# Designing a minibinder for a Bacillales 8-oxo-dGTP diphosphatase

A proline, set beside a threonine in a surface loop, marks one side of the binding site on this 8-oxo-dGTP diphosphatase from Bacillales. Elsewhere the site offers a glutamate cluster, a serine-bearing loop and lysines, all facing two helices of a 92-residue minibinder. Every structure and outcome here comes from computation, and none has been measured.

Target sequence: MKKVDVVGAVITNEEGKILCALRSQQMSLPGMWEFPGGKIEQGETPEETLVREIEEELGCKIKVGEFITDDVYEYPTVAVRLITYFAKVISGTPVPKEHEKLEWVGHEDLMKLEWAPADLPTIRKLRKESFENPR

Starting binder: VPPPDAGLSPAERARRRRERRLATDALQRVAEQFYYPYFANGGGRELRERFMDMAEAYSNAIDDARSPEELQALLQQFRYQLRALRPEIERQ

This is the structural model for those sequences.
């Protein structure tokens, strides 16, 4: 089974909301929500990948923050390892260059979205962290 | 063997990444449309392994593709290979 290492950015704003991205109809799992990011390329660190992917996909620059989780989800033909980090926008305004849309979502509303399965471990971690350590 | 994007500008590399991502997504959609009717409820172990090996091989080839034309050919070949496998599955 093919295995892919992917990074995702949990971008927060000053209100503590999280930037969520809706997958387009041209993608696999169309109409599901995800954290923006992408496949780690040869010779890149996870931070380098996130900065590159976020600039390409959202047109903004981020500062990568703390590690959140590292989990594997097995789809029928591919195992996706998703490594997630907190991030903040340091310049520009996110626009959906590749996604159907973007939405700033409060922690309490995350479970109202239909998430891609690989992103669920990050969602569970974010809910637990918000409940136990509200920042 | 040089990387497939060697010598490309940053903008060209970004476009190639998008093209490969879309091709990978298309491959995954086709593979899942084939997987769920035939293998989600068990199916033949040998035939499932052949299907999985095929999907992996084409996914790897997409990662190394050097042109949009090659990506299109890989997806067409994958669909054809799935059609060739279907009669064996349906005899189970």
């Amino acid at each position: 089974m093919k295995k892919v290492d992917v990074v995702g950015a949990v971008i927060t704003n000053e209100e503590g909301k999280i930037l969520c991205a809706l997958r387009s109809q041209q993608m696999s799992l169309p109409g599901m929500w995800e954290f923006p990011g992408g496949k780690i390329e040869q010779g890149e660190t996870p931070e380098e990948t996130l900065v590159r992917e976020i600039e390409e996909e959202l047109g903004c620059k981020i500062k990568v923050g703390e590690f959140i989780t590292d989990d594997v989800y097995e789809y029928p033909t591919v195992a996706v390892r998703l490594i997630t980090y907190f991030a903040k926008v340091i310049s520009g305004t996110p626009v959906p260059k590749e996604h159907e849309k973007l939405e700033w979502v409060g922690h309490e509303d995350l479970m109202k979205l239909e998430w891609a399965p690989a992103d669920l471990p990050t969602i569970r971690k974010l809910r637990k962290e918000s409940f136990e350590n509200p920042r | 063997v040089p990387p497939p994007d060697a010598g490309l500008s940053p903008a060209e590399r970004a476009r190639r990444r998008r093209e490969r991502r879309l091709a990978t997504d298309a491959l995954q959609r086709v593979a899942e449309q084939f997987y769920y009717p035939y293998f989600a409820n068990g199916g033949g172990r040998e035939l499932r392994e052949r299907f999985m090996d095929m999907a992996e091989a084409y996914s790897n080839a997409i990662d190394d593709a050097r042109s949009p034309e090659e990506l299109q050919a890989l997806l067409q070949q994958f669909r054809y290979q799935l059609r060739a496998l279907r009669p064996e599955i349906e005899r189970q």

## Design 1: F51N

Phe51, in the binder's second helix, rests against target Thr77. With asparagine there, the design is predicted to bind far worse. No reliable complex emerges, suggesting that a small polar amide cannot replace the ring's nonpolar packing.

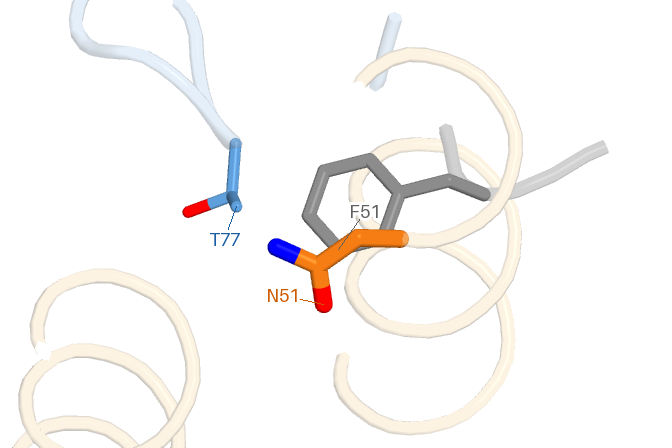
F51N beside target Thr77, with the old side chain gray, the new one orange and target residues blue. Dashes in these pictures mark polar contacts in a single prediction; the text counts only contacts that most of the models share.

## Design 2: A14V

Ala14, in the first helix, lies against target Glu56. Valine leaves the modelled interaction essentially unchanged. It makes the same contact, so its extra bulk appears tolerated but unrewarded.

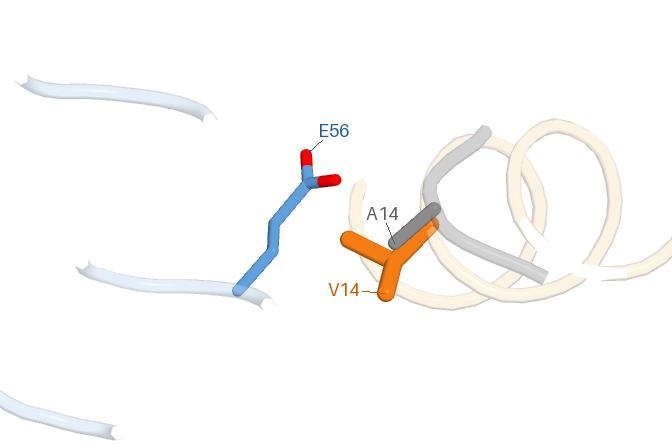
A14V with target Glu56.

## Design 3: R17K/L22T/D25V

In the first helix, Arg17 pairs with target Glu56 and lies against Arg52, while Leu22 grazes Gln26. Binder Asp25 forms a salt bridge with Arg23, contacts Met27 and hydrogen-bonds to Ser28. The combination is computed to be highly unfavorable, and the binder finds no dependable placement. Valine cannot reproduce the aspartate's polar bonds, but any of the substitutions could contribute.

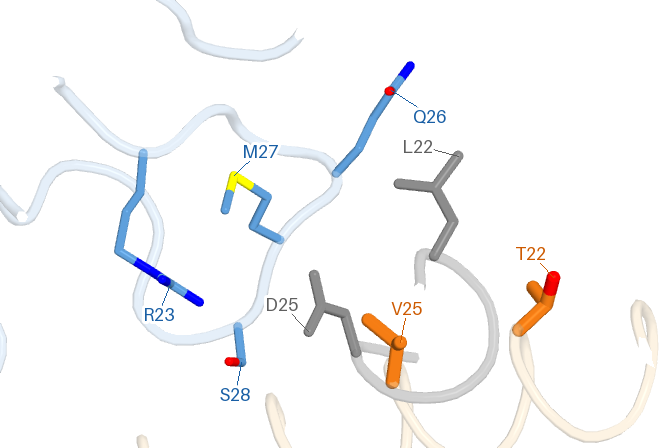
D25V and L22T with target Arg23, Gln26, Met27 and Ser28.

## Design 4: N60T

Binder Asn60 hydrogen-bonds to target Lys2. Threonine is expected to reduce affinity. It only brushes the lysine, probably because its hydroxyl has less reach than the amide.

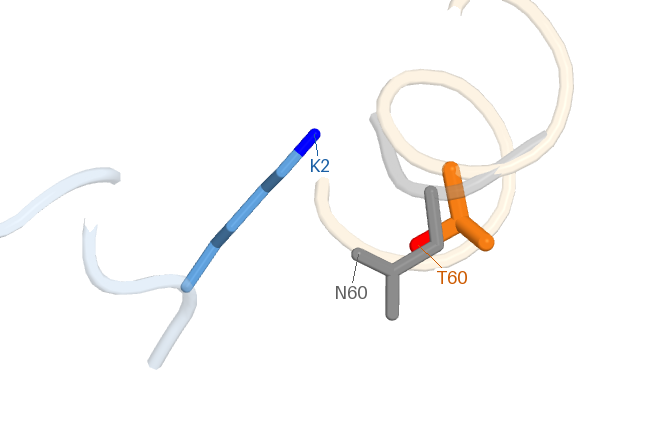
N60T with target Lys2.

## Design 5: P2N

Pro2, in the binder's N-terminal loop, has no lasting target contact. The asparagine variant is predicted to bind better and becomes the best design so far. Asn2 just reaches target Glu41. So faint a contact hardly explains the gain, though removing proline may let the terminus settle differently.

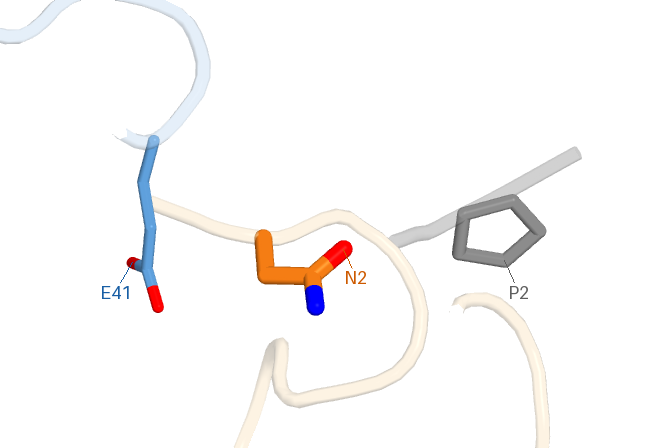
P2N with target Glu41, the old binder overlaid on the new pose.

## Design 6: R21K/D25H/N41S

Binder Arg21 forms salt bridges with target Glu53, Glu57 and Glu98. Asp25 engages target Arg23, Met27 and Ser28, while Asn41, in a binder loop, has no persistent partner. The modelled interaction gets stronger, and all three substitutions join P2N.

Lys21 preserves the salt bridges. His25 gives up the pairing with Arg23, keeps the Met27 contact and the Ser28 hydrogen bond, and adds a bond to the Ser28 backbone. Ser41 stays clear of the target. The histidine may suit this loop better, but its contribution is not isolated.

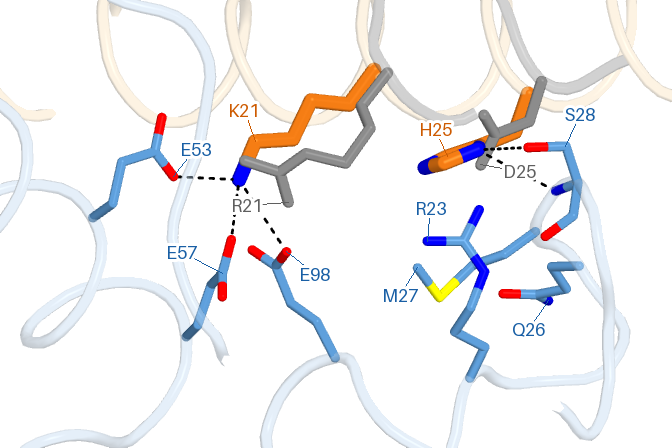
D25H and R21K with target Arg23, Gln26, Met27, Ser28, Glu53, Glu57 and Glu98.

## Design 7: R18Y/S59G/D63F

Binder Arg18 pairs with target Glu98. On the second helix, Ser59 lies against target Lys2, and Asp63 forms salt bridges with Lys2 and Lys39. These substitutions are expected to reduce affinity sharply. Tyr18 and Phe63 still touch Glu98 and Lys39, respectively, and Gly59 scarcely meets Lys2. The lost charge pairs are a likely cause, and glycine may also loosen the helix.

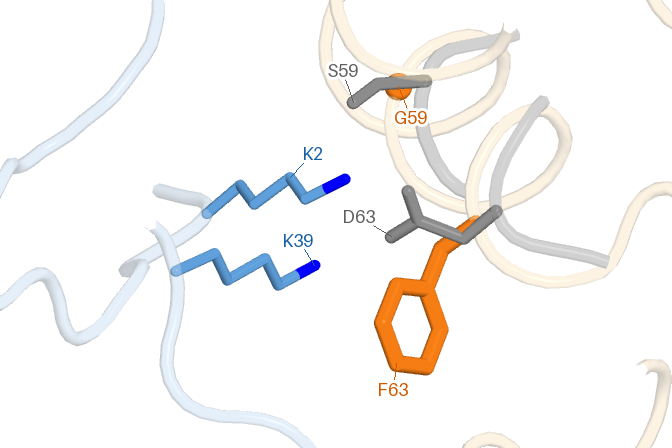
D63F and S59G with target Lys2 and Lys39.

## Design 8: A31G

Ala31, in the first helix, lightly touches target Thr77. Glycine is computed to be unfavorable. The light touch remains, but binder Met52 loses its packing against Thr77. The alanine may steady the helix and so position neighboring side chains.

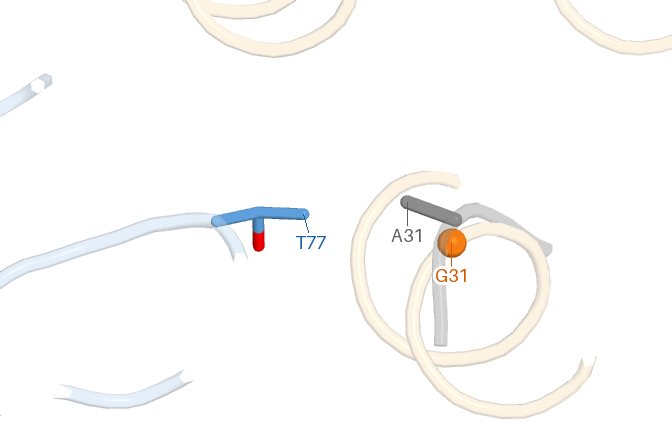
A31G with target Thr77.

## Design 9: R17Y/Y35T/E56A

In the best design so far, Arg17 pairs with target Glu41 as well as Glu56, close to Arg52. Binder Tyr35 rests on Pro76, and the binder's own Glu56 contacts Met1 and Lys2, hydrogen-bonding to the Met1 backbone. Predicted binding is far worse, with no trustworthy pose. Both helices lose interacting groups at once, so the cause cannot be assigned to one position.

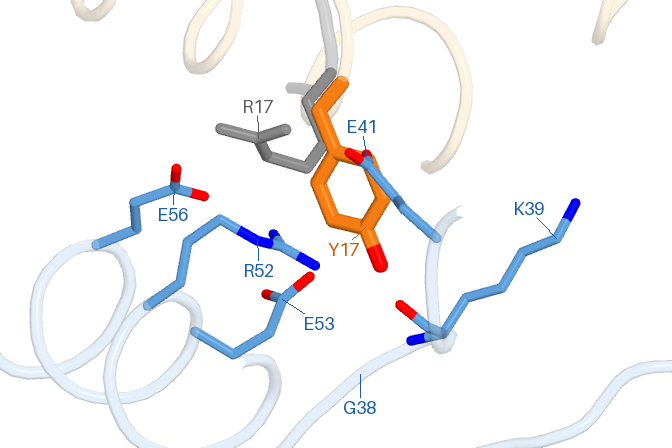
R17Y overlaid on the earlier design's pose, with target Gly38, Lys39, Glu41, Arg52, Glu53 and Glu56.

## Design 10: A55E

Binder Ala55 sits against target Thr77. With glutamate, the modelled interaction gets much weaker. The Thr77 contact persists, and binder Ser59 even gains hydrogen bonds to Lys2. A larger, charged side chain is probably costly to fit into this mostly nonpolar patch.

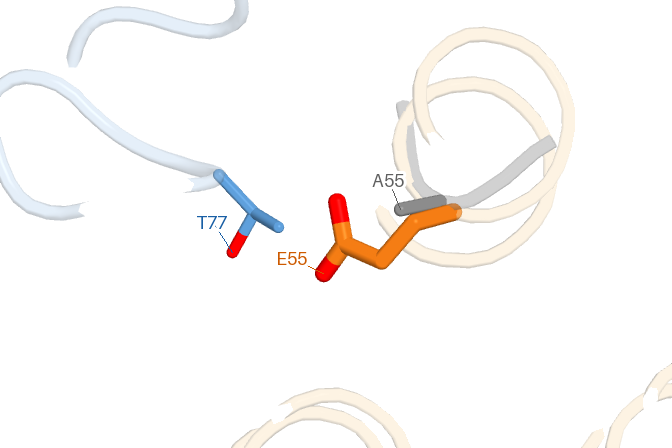
A55E with target Thr77.

## Design 11: R17D

Here the only substitution is at binder Arg17, the partner of target Glu41 and Glu56. Aspartate is computed to be strongly unfavorable, and no convincing complex forms. A short acid would lose the salt bridges and face like charges, which apparently outweighs any relief of repulsion from target Arg52.

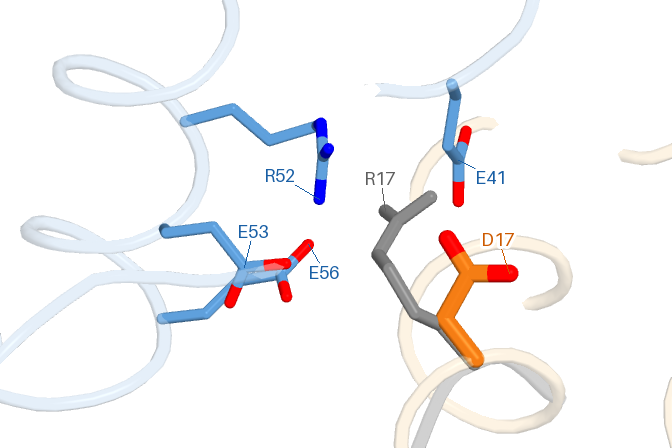
R17D overlaid on the earlier design's pose, with target Glu41, Arg52, Glu53 and Glu56.

## Design 12: R18M/Y35K/A55S

Binder Arg18 pairs with target Glu98, Tyr35 covers Pro76, and Ala55 meets Thr77. The design is predicted to bind much worse. Met18 touches Glu98 without a salt bridge, Lys35 makes no stable contact, and Ser55 stays against Thr77. Losing both a charge pair and aromatic packing could account for the drop, though their shares are unknown.

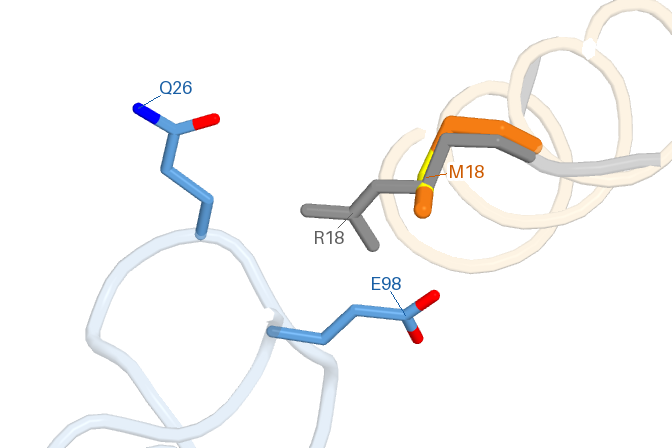
R18M with target Gln26 and Glu98.

## Design 13: L22F/E32S/E56I

Binder Leu22 skims target Gln26, Glu32 lies against Pro76, and binder Glu56 engages Met1 and Lys2. Together, the substitutions are expected to reduce affinity.

Phe22 packs against Gln26 and Glu98, binder Arg29 reaches Gln26, and Ser59 gains hydrogen bonds to Lys2. However, Ser32 leaves Pro76, Ile56 only grazes the target's N-terminus, and Arg17 loses its salt bridge to Glu41. The new contacts seem not to repay those losses.

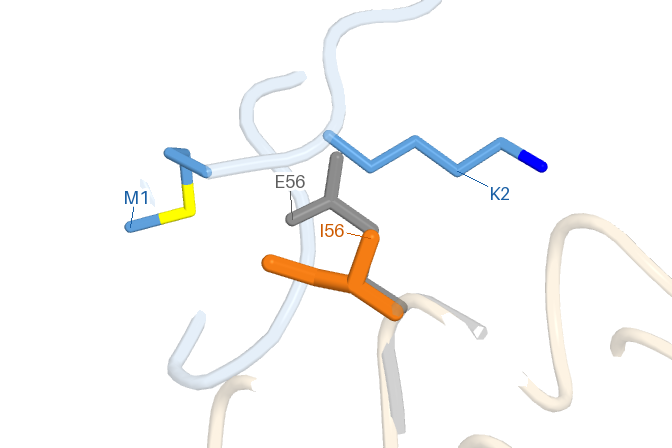
E56I with target Met1 and Lys2.

## Design 14: Q28E

Binder Gln28 hydrogen-bonds to target Ser28. Glutamate is computed to be about neutral and is not retained. The bond survives, plausibly because either side chain can accept it. Hydrogen bonds from binder Ser59 to Lys2 appear again, without evident benefit.

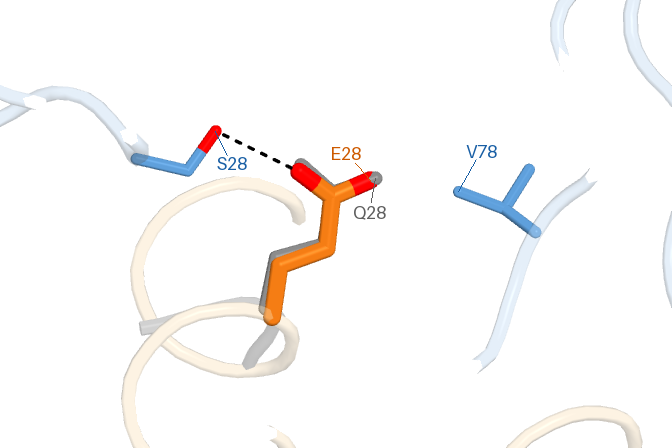
Q28E with target Ser28 and Val78.

## Design 15: S59A

Binder Ser59 lies against target Lys2. The alanine variant is predicted to bind about equally well, and serine stays. Alanine keeps the packing, suggesting that the hydroxyl is dispensable.

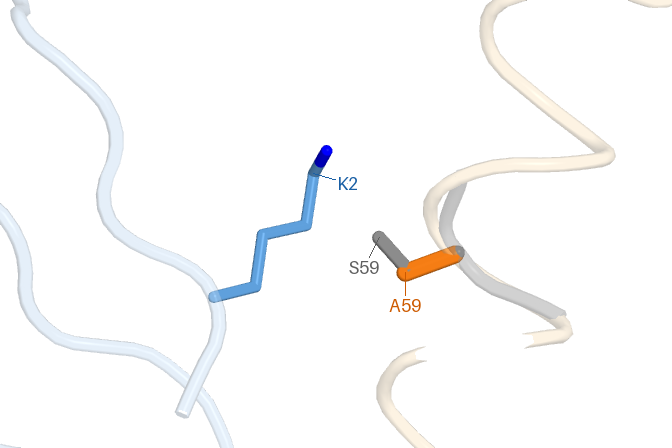
S59A with target Lys2.

## Design 16: H25W/R29T/N60W

Binder His25 and Arg29 both meet target Met27 and Ser28, with the histidine supplying hydrogen bonds, while Asn60 bonds to Lys2. This set is expected to reduce affinity greatly and yields no credible pose. Bulky tryptophans may disrupt the polar contacts, and threonine may fall short of the loop, but these effects cannot be separated.

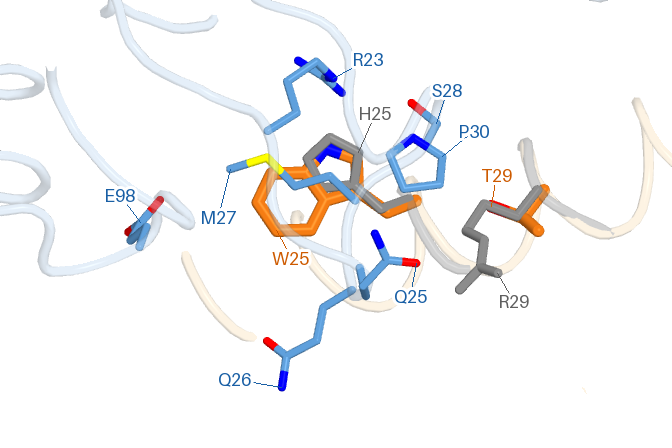
H25W and R29T with target Arg23, Gln25, Gln26, Met27, Ser28, Pro30 and Glu98.

## Design 17: P37R

Pro37, in the binder's first helix, has no regular contact with the target. Arginine is expected to enhance affinity and is kept. It makes no regular contact either, and a backbone hydrogen bond between binder Val1 and target Gln42 disappears. The contacts do not explain the gain, although replacing a proline may make the helix more stable.

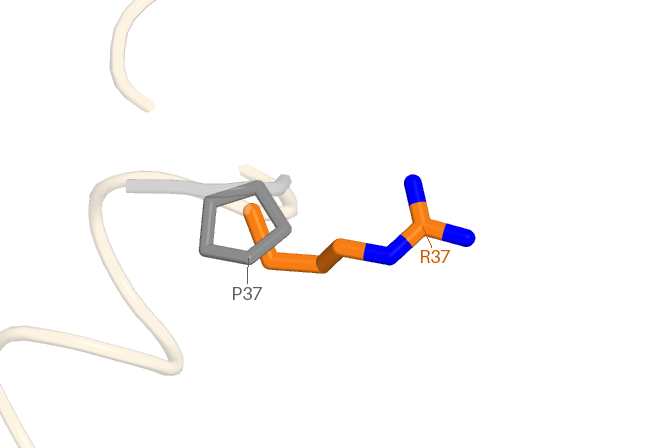
P37R, with no target residue near enough to be drawn.

## The resulting binder

Design 17 is the best overall, carrying P2N/R21K/D25H/P37R/N41S. It is predicted to bind far better than the starting binder, with a confidently modelled interface.

Final binder: VNPPDAGLSPAERARRRRERKLATHALQRVAEQFYYRYFASGGGRELRERFMDMAEAYSNAIDDARSPEELQALLQQFRYQLRALRPEIERQ

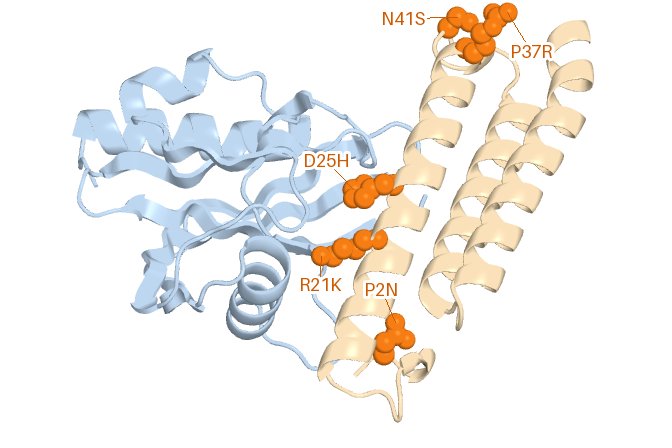
The final complex, with the target pale blue, the binder pale orange and side chains that differ from the start as orange spheres.

## What the target asks of a binder

The predictions favor positive side chains facing the target's glutamates: Arg17 toward Glu41 and Glu56, Arg18 toward Glu98, and lysine or arginine at binder position 21 toward Glu53, Glu57 and Glu98. At the target's Met27–Ser28 loop they favor hydrogen-bonding partners, namely His25 and either glutamine or glutamate at binder position 28, with Arg29 alongside.

Around target Pro76 and Thr77, the favored binder surface is largely nonpolar, built from Tyr35, Tyr36, Phe51, Met52 and a small Ala55, and edged by Glu32. Target Met1, Lys2 and Lys39 are met by the binder's polar Glu56, Asn60 and Asp63. Evidence is most direct for binder positions 17, 31, 51, 55 and 60, each changed alone.

The predictions argue against an acid at binder position 17 or 55, a small polar residue at 51, glycine at 31 and threonine at 60. Positions 14 and 59 tolerate modest changes. Replacing the binder's prolines at 2 and 37 is also favored, even though neither makes steady contact with the target.